Shaping a nanobody to the helical face of a repeat protein

This site on a tetratricopeptide repeat protein from Cyanophyceae mixes charged, polar and hydrophobic side chains on neighboring helices. A nanobody must cover the greasy surfaces without burying polar groups that have no partner. All structures and binding effects described here come from computation, not experiment.

Target sequence: ISLNNLAELYCSIGRYNEAEPLFQQALELRKRLLGDNHHNVATSLNNLALLYCSTKRYSEAKLLFEEALAICERTLGIGHPNTMRVRHNFAWFLREAYR

Starting nanobody: EVQLVESGGGVVQPGRSLRLSCAASGFTISDSEMHWVRQAPGKGLEWIGNIYMDGSWAYNPSLKSLVTISRDDSTNTLYLQMNSLRAEDTAIYYCAKGNRFLRSSSPLENGHYWGKGTLVTVSS

Folding the sequences together gives this model.
């Protein structure tokens, strides 16, 4: 079972403190294997940001979404499906954090 | 609870057009990436395309000229329009809902919830 999918499961059942190290491990591994500026690193940043949003760590989530979107725009382009998904998540997060 | 119910399948003649519907409940369809996927008898899953939250869409290049994906936010319904149907388009057609977590760039892995499917048979 991938670290990402297991962390996702823990999030779905509210076990956020168990999910966080798994998302962080996935992020670190991808950075080490693929480099800091890879679109799969942006995927890990997006998922960690979602966790931080769920635990009301909005400042941390905002920084991660901003980095994830910047990586996607730079590496995949503004119109790429993954860039659009991260952009939509960031917009949703901003509504959630400031509602 | 998330539910997706596909409809509009049936037996159609080659060369005809068909529109499939996917009624969604338990979530707002415009807040999710939505997908159409099909499975022909004895074959694996084939991604048809998706629609993004802003209403733009992408499709499997091999199906480019044959399909159109749309949605109606007022009825919370996803649509698949298929034109010039051929016997190889015979399949069970599923809609699928993504969530905000990203798994990979593979479109098939982005479907987190699936409907039961609707059968389309293209036969003379």
């Amino acid at each position: 079972i991938s670290l990402n999918n297991l962390a996702e499961l823990y999030c779905s059942i509210g076990r956020y403190n168990e999910a966080e190290p798994l998302f962080q491990q996935a992020l670190e591994l991808r950075k080490r294997l693929l480099g800091d500026n890879h679109h799969n690193v942006a995927t890990s940043l997006n998922n960690l940001a979602l966790l931080y949003c769920s635990t009301k760590r909005y400042s941390e989530a905002k920084l991660l979404f901003e980095e994830a979107l910047a990586i996607c725009e730079r590496t995949l382009g503004i119109g790429h499906p993954n860039t659009m998904r991260v952009r939509h998540n960031f917009a949703w997060f901003l509504r959630e954090a400031y509602r | 609870e998330v539910q997706l119910v596909e409809s509009g399948g049936g037996v159609v003649q080659p060369g005809r057009s068909l529109r499939l519907s996917c009624a969604a409940s338990g979530f707002t369809i415009s807040d999710s990436e939505m997908h159409w996927v099909r499975q022909a008898p004895g074959k694996g899953l084939e991604w048809i395309g998706n629609i993004y939250m802003d209403g733009s869409w992408a499709y499997n290049p091999s199906l480019k000229s044959l399909v159109t994906i749309s949605r109606d936010d007022s009825t919370n319904t996803l649509y698949l329009q298929m034109n010039s149907l051929r016997a190889e388009d015979t399949a069970i057609y599923y809609c699928a809902k993504g969530n905000r977590f990203l798994r990979s760039s593979s479109p098939l892995e982005n479907g987190h919830y699936w409907g039961k499917g609707t059968l389309v048979t293209v036969s003379s």

Residues are numbered sequentially along each chain, not by an antibody scheme. Every substitution is in the binder, and each variant is built on, and compared with, the best design so far.

The predicted grip of the S30T variant on the target loosens. Binder S30, in CDR1, has no steady contact, yet adding a methyl group leaves the nanobody without a reliable placement. The contacts do not explain this, and serine stays.

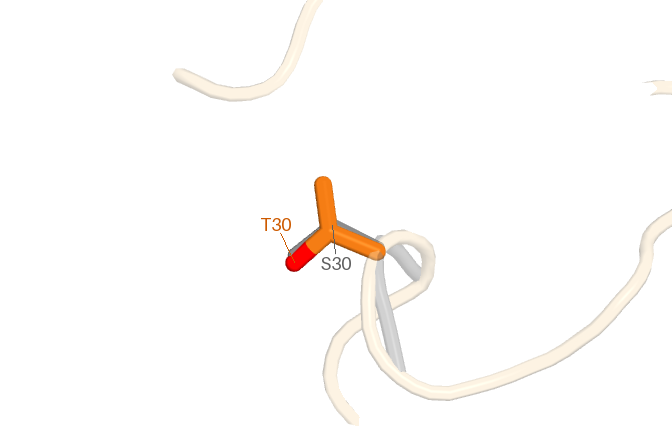
S30T laid onto the earlier pose, with the old side chain gray and the new one orange; target residues, blue in close-ups, are too distant to appear. These views use one predicted model apiece and draw its polar contacts as dashes; a bond that most other predictions lack is treated as absent in the text.

With D31F/R100F, the binder's modelled hold tightens, and both substitutions are kept. In CDR1, F31 reaches target W92, where aspartate had no lasting partner. In CDR3, F100 retains the arginine's packing against target L50 and W92 but loses its backbone hydrogen bonds to target N46 and N89.

The pose also shifts: binder M53 meets target N89 and W92, and binder D54 meets target A91, while CDR3 gives up hydrogen bonds to target N4 and E8. Surrounding the tryptophan with nonpolar groups plausibly pays for these losses, though neither substitution can be credited alone.

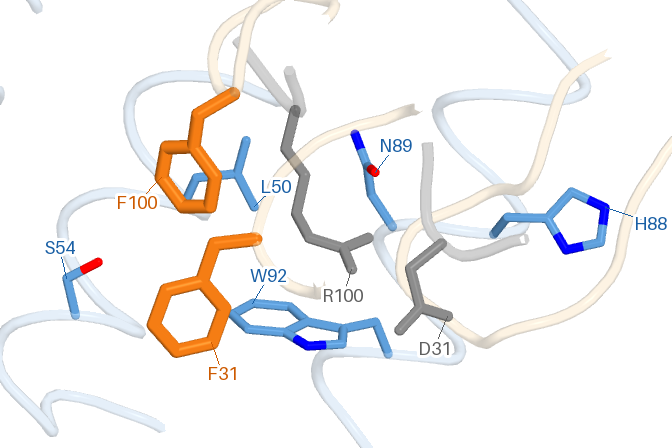
D31F/R100F with target L50, S54, H88, N89 and W92.

For F100L, computed binding drops sharply. The phenylalanine spans target L50 and W92, whereas the leucine variant finds no convincing pose. Hydrophobicity alone seems insufficient to replace the ring's reach and flat face, so F100 stays.

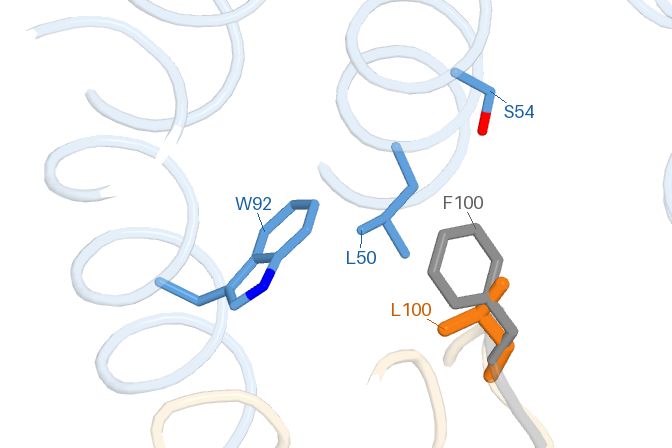
F100L with target L50, S54 and W92.

The N99R change is predicted to help binding and is carried forward. This CDR3 asparagine has no stable contact, but the longer, positive arginine forms a salt bridge with target E8, the likely source of the gain. Elsewhere, binder R103 gains a hydrogen bond to target N5, and binder S56 loses one to target H88.

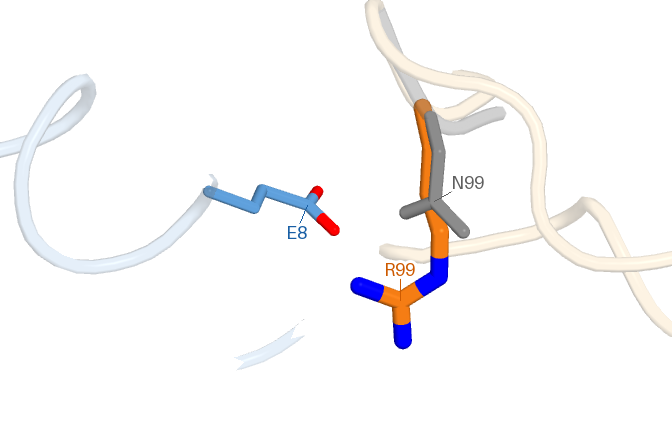
N99R with target E8.

With M53F/F100R, the binder is expected to bind far less avidly, and the pair is dropped. Beforehand, M53 in CDR2 lies against target N89 and W92, and binder F100 against target L50 and W92; afterward, no dependable pose emerges. A rigid ring may fit poorly where methionine can bend, or the missing ring at 100 may matter, although the starting design does dock with arginine there.

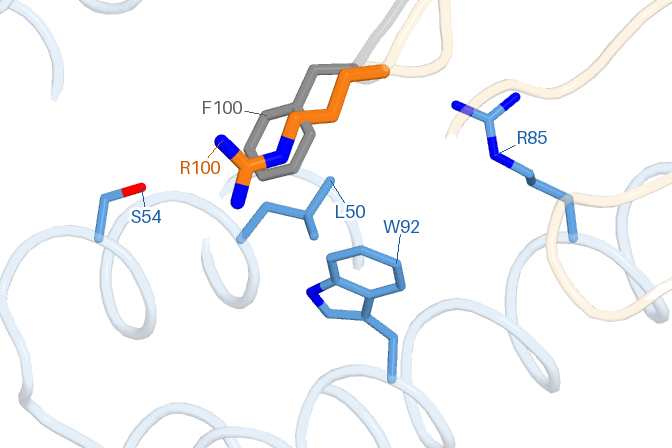
F100R with target L50, S54, R85 and W92.

Per the model, D54W/R103N severely impairs recognition, leaving the placement uncertain, and is discarded. In CDR2, D54 hydrogen-bonds to target H88, packs against target H88, A91 and W92, and has a backbone hydrogen bond with target R95. In CDR3, R103 bonds to target N5 and pairs with target E8. Tryptophan may crowd the first site, and neutral asparagine cannot keep the salt bridge at the second.

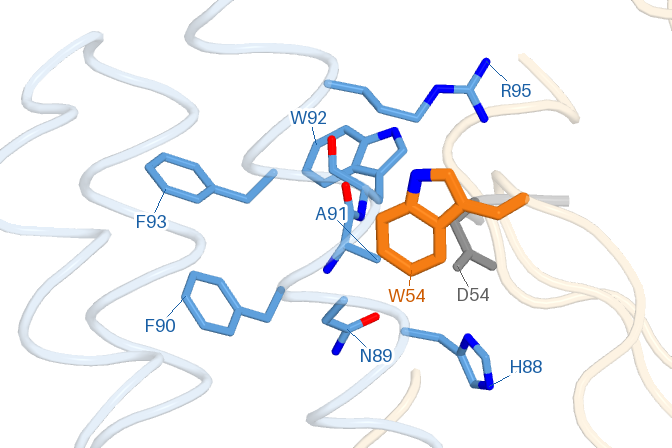
D54W laid onto the earlier pose, with target residues including H88, A91, W92 and R95.

The modelled grip of the M53F/L102Q variant loosens greatly, with no trustworthy pose, so neither substitution is kept. Binder L102, in CDR3, rests against target T43, N46 and R85, with a backbone hydrogen bond to target N47. Burying a polar glutamine there may be costly. However, M53F again replaces the methionine beside target W92 and could also be responsible.

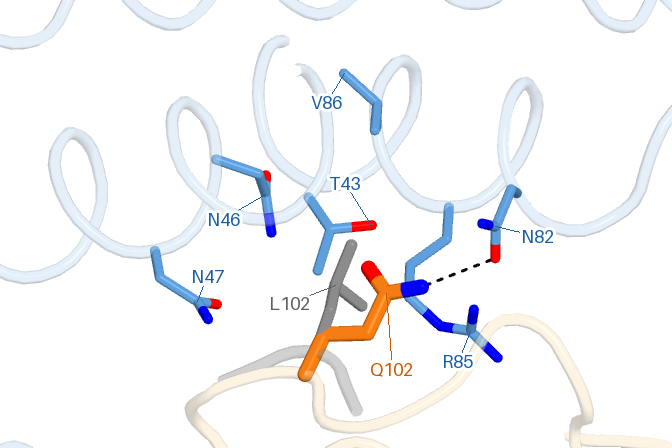
L102Q with target T43, N46, N47, N82, R85 and V86.

With F101L, the predicted hold becomes much weaker. Binder F101, in CDR3, nestles among target E8, C11, F23, N47 and L50. Leucine keeps target F23 and N47 and picks up N4 but loses the rest, while binder F100 slips off target W92. The smaller side chain apparently underfills this site, and F101 stays.

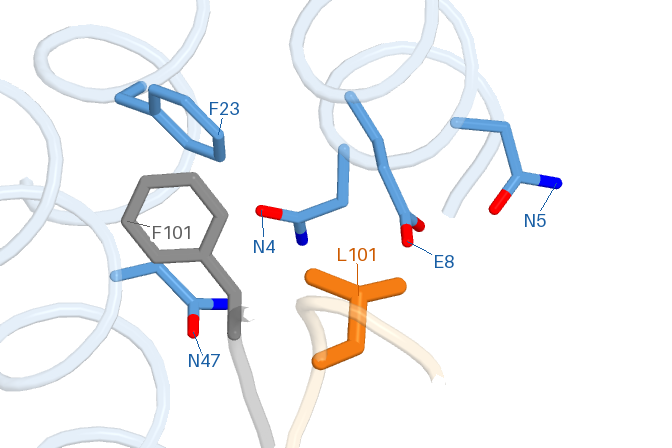
F101L, with the old binder laid onto the new pose, beside target N4, N5, E8, F23 and N47.

For F31M/R99N, the computed result is a large decrease in binding, and the variant is set aside. It removes both the ring against target W92 and the charge paired with target E8, and cannot be placed with confidence. Undoing N99R presumably costs something, but the methionine's share is unknown.

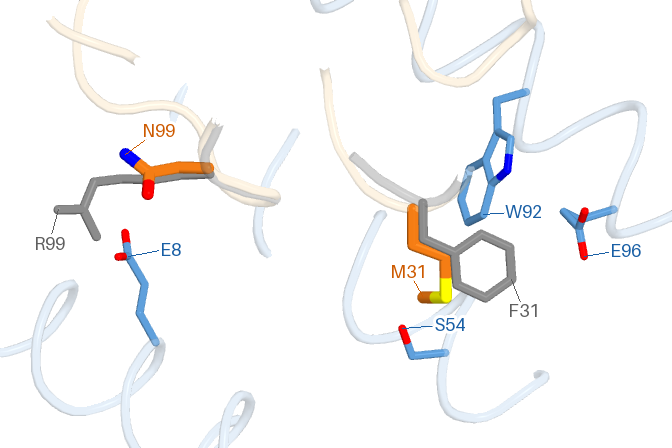
F31M/R99N with target E8, S54, W92 and E96.

The F100Q/F101V change hurts predicted binding, so both rings remain. Binder Q100 only grazes target E8 and L50 and no longer covers W92. Binder V101 retains target E8, F23 and N47 but misses C11 and L50. Lost packing again seems the likely cause, though the contacts do not explain why this pair suffers less than either single leucine substitution.

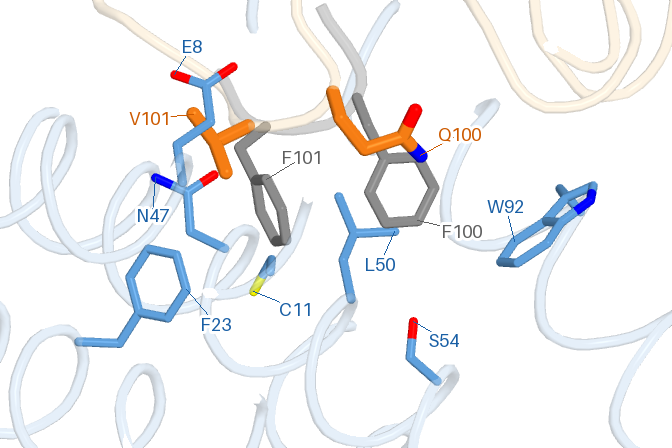
F100Q/F101V with target E8, C11, F23, N47, L50, S54 and W92.

With D54N, the binder is expected to bind much less avidly, and aspartate is retained. Asparagine is nearly the same shape, yet the fit against target H88, A91, W92 and R95 gives way to an unresolved pose. Because this substitution comes alone, it suggests that the carboxylate matters, perhaps by accepting a hydrogen bond from the histidine near the positive arginine.

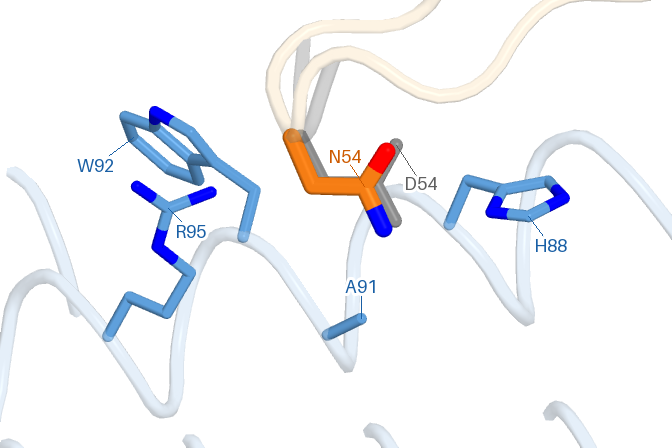
D54N laid onto the earlier pose, with target H88, A91, W92 and R95.

Per the model, S30F/Y52H strongly impairs recognition and is not kept. Binder S30 only brushes target W92, while Y52 in CDR2 lies across target M84, R85 and H88. The variant has no well-defined pose. The smaller histidine may lose packing, or the phenylalanine may crowd CDR1.

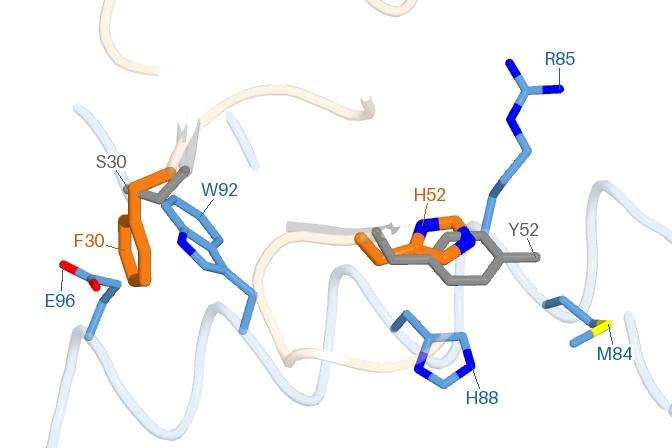
S30F/Y52H laid onto the earlier pose, with target M84, R85, H88, W92 and E96.

The computed grip of the G111I variant tightens, making it the best design so far. Neither residue at this CDR3 position makes steady contact with the target. Instead, binder F101 gains target L51, while binder L102 loses target N46. Replacing flexible glycine with a branched side chain may restrain the loop, an indirect effect that the contacts cannot establish.

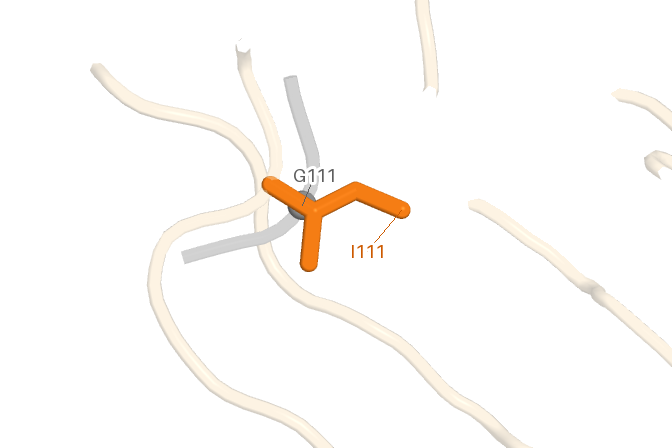
G111I, with no target residue near enough to be drawn.

With S104Y, the predicted hold is essentially unchanged, and serine stays. This CDR3 serine skims target R85, and tyrosine merely skims target N82 and R85. An added ring seems to offer little without a surface to settle against.

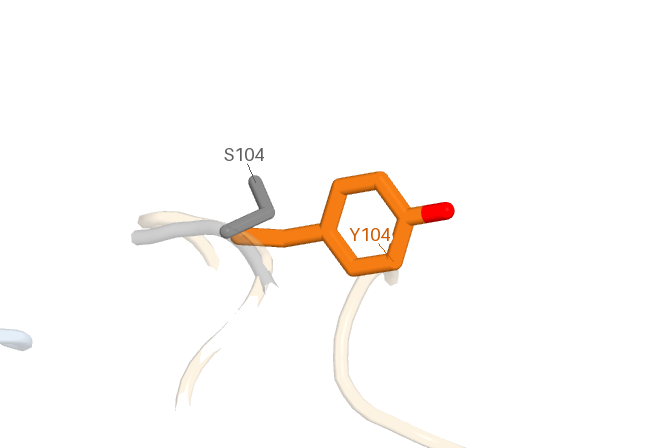
S104Y, with no target residue near enough to be drawn.

For D54L/P107E, modelled binding falls steeply, and both substitutions are dropped. Binder L54 packs against target A91, W92 and R95 but lacks the hydrogen bonds to H88 and R95. In CDR3, E107 forms a salt bridge with target R85, which proline hardly reached. A new ion pair thus guarantees nothing. Losing the aspartate may outweigh it, as D54N would suggest, though removing proline could also unsettle the loop.

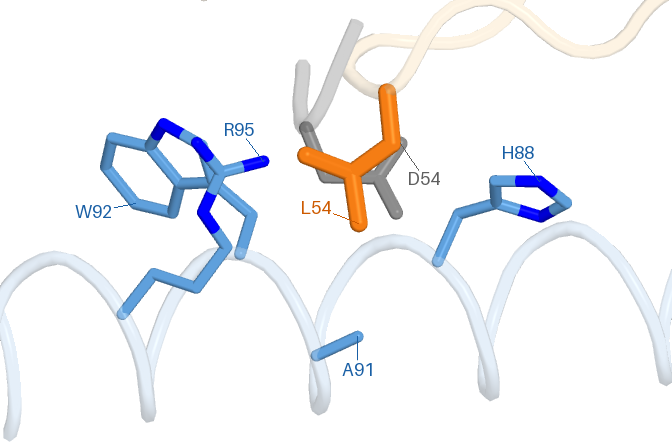
D54L with target H88, A91, W92 and R95.

The S56E/L102F change helps predicted binding and is carried forward. In CDR2, E56 leans on target H88 much as serine did. Binder F102 keeps the backbone hydrogen bond to target N47 and the packing on R85, and extends over target T43, N46 and V86. Fuller coverage by the ring is an appealing explanation, but the glutamate may contribute too.

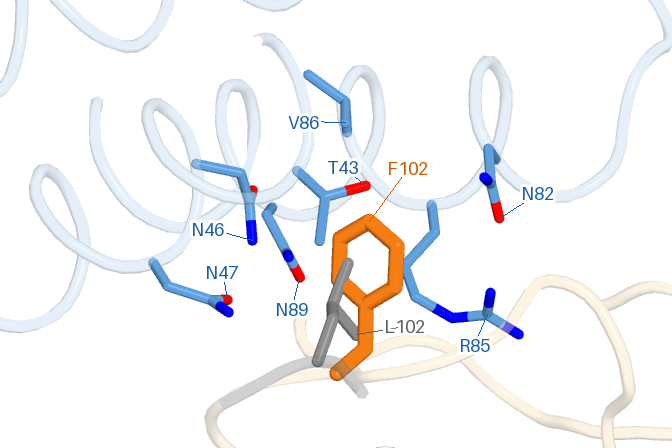
L102F with target T43, N46, N47, N82, R85, V86 and N89.

Per the model, R103L/N110S impairs recognition and is left out. Binder L103 touches target N4 but forfeits the arginine's hydrogen bond to target N5 and salt bridge with E8. At CDR3 position 110, both asparagine and serine only glance off target R85, so the lost arginine is the likelier, though unproven, cause.

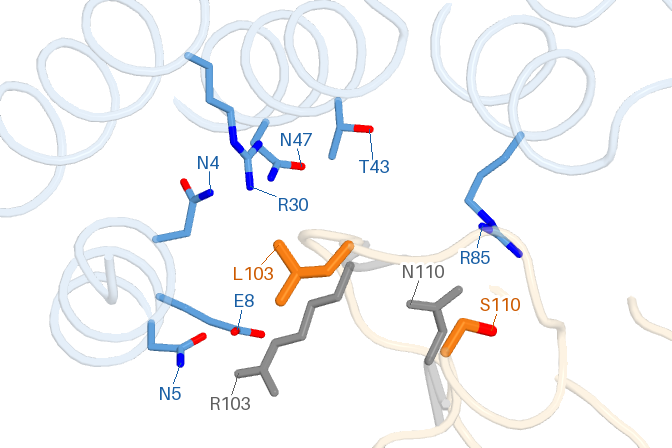
R103L/N110S with target residues including N4, N5, E8 and R85.

The best design overall carries D31F/S56E/N99R/R100F/L102F/G111I. It is predicted to bind far better than the start, with a confidently modelled interface.

Final nanobody: EVQLVESGGGVVQPGRSLRLSCAASGFTISFSEMHWVRQAPGKGLEWIGNIYMDGEWAYNPSLKSLVTISRDDSTNTLYLQMNSLRAEDTAIYYCAKGRFFFRSSSPLENIHYWGKGTLVTVSS

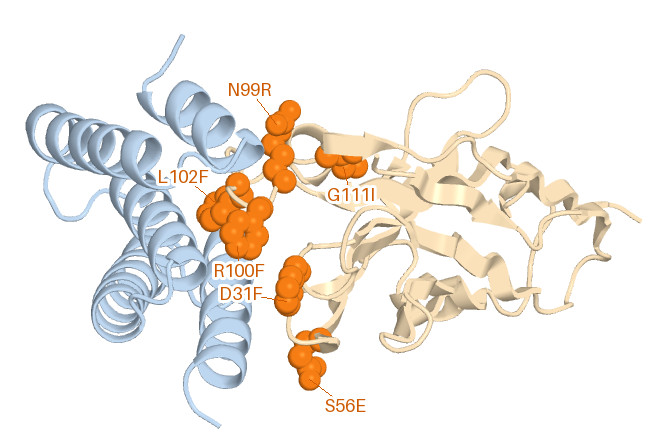
The whole final complex, with the target pale blue, the binder pale orange and side chains that differ from the start as orange spheres.

The predictions favor an aromatic center in CDR3: binder F100 across target L50 and W92, binder F101 against target C11, F23, L50 and L51, and binder F102 over target T43, N46, R85 and V86. Binder F31 and M53 add nonpolar cover around target W92, and binder Y52 lies along target M84, R85 and H88.

Around that center, they favor matched polar groups: binder D54 with target H88 and R95, binder E33 with target R85, and binder R103 with target N5 and E8. Arginine at binder 99 and isoleucine at 111 are also preferred, although neither shows a steady contact in the final complex. They argue against shrinking the rings at 100 and 101, replacing the aspartate at 54 even with its amide, or giving up positive charge near target E8.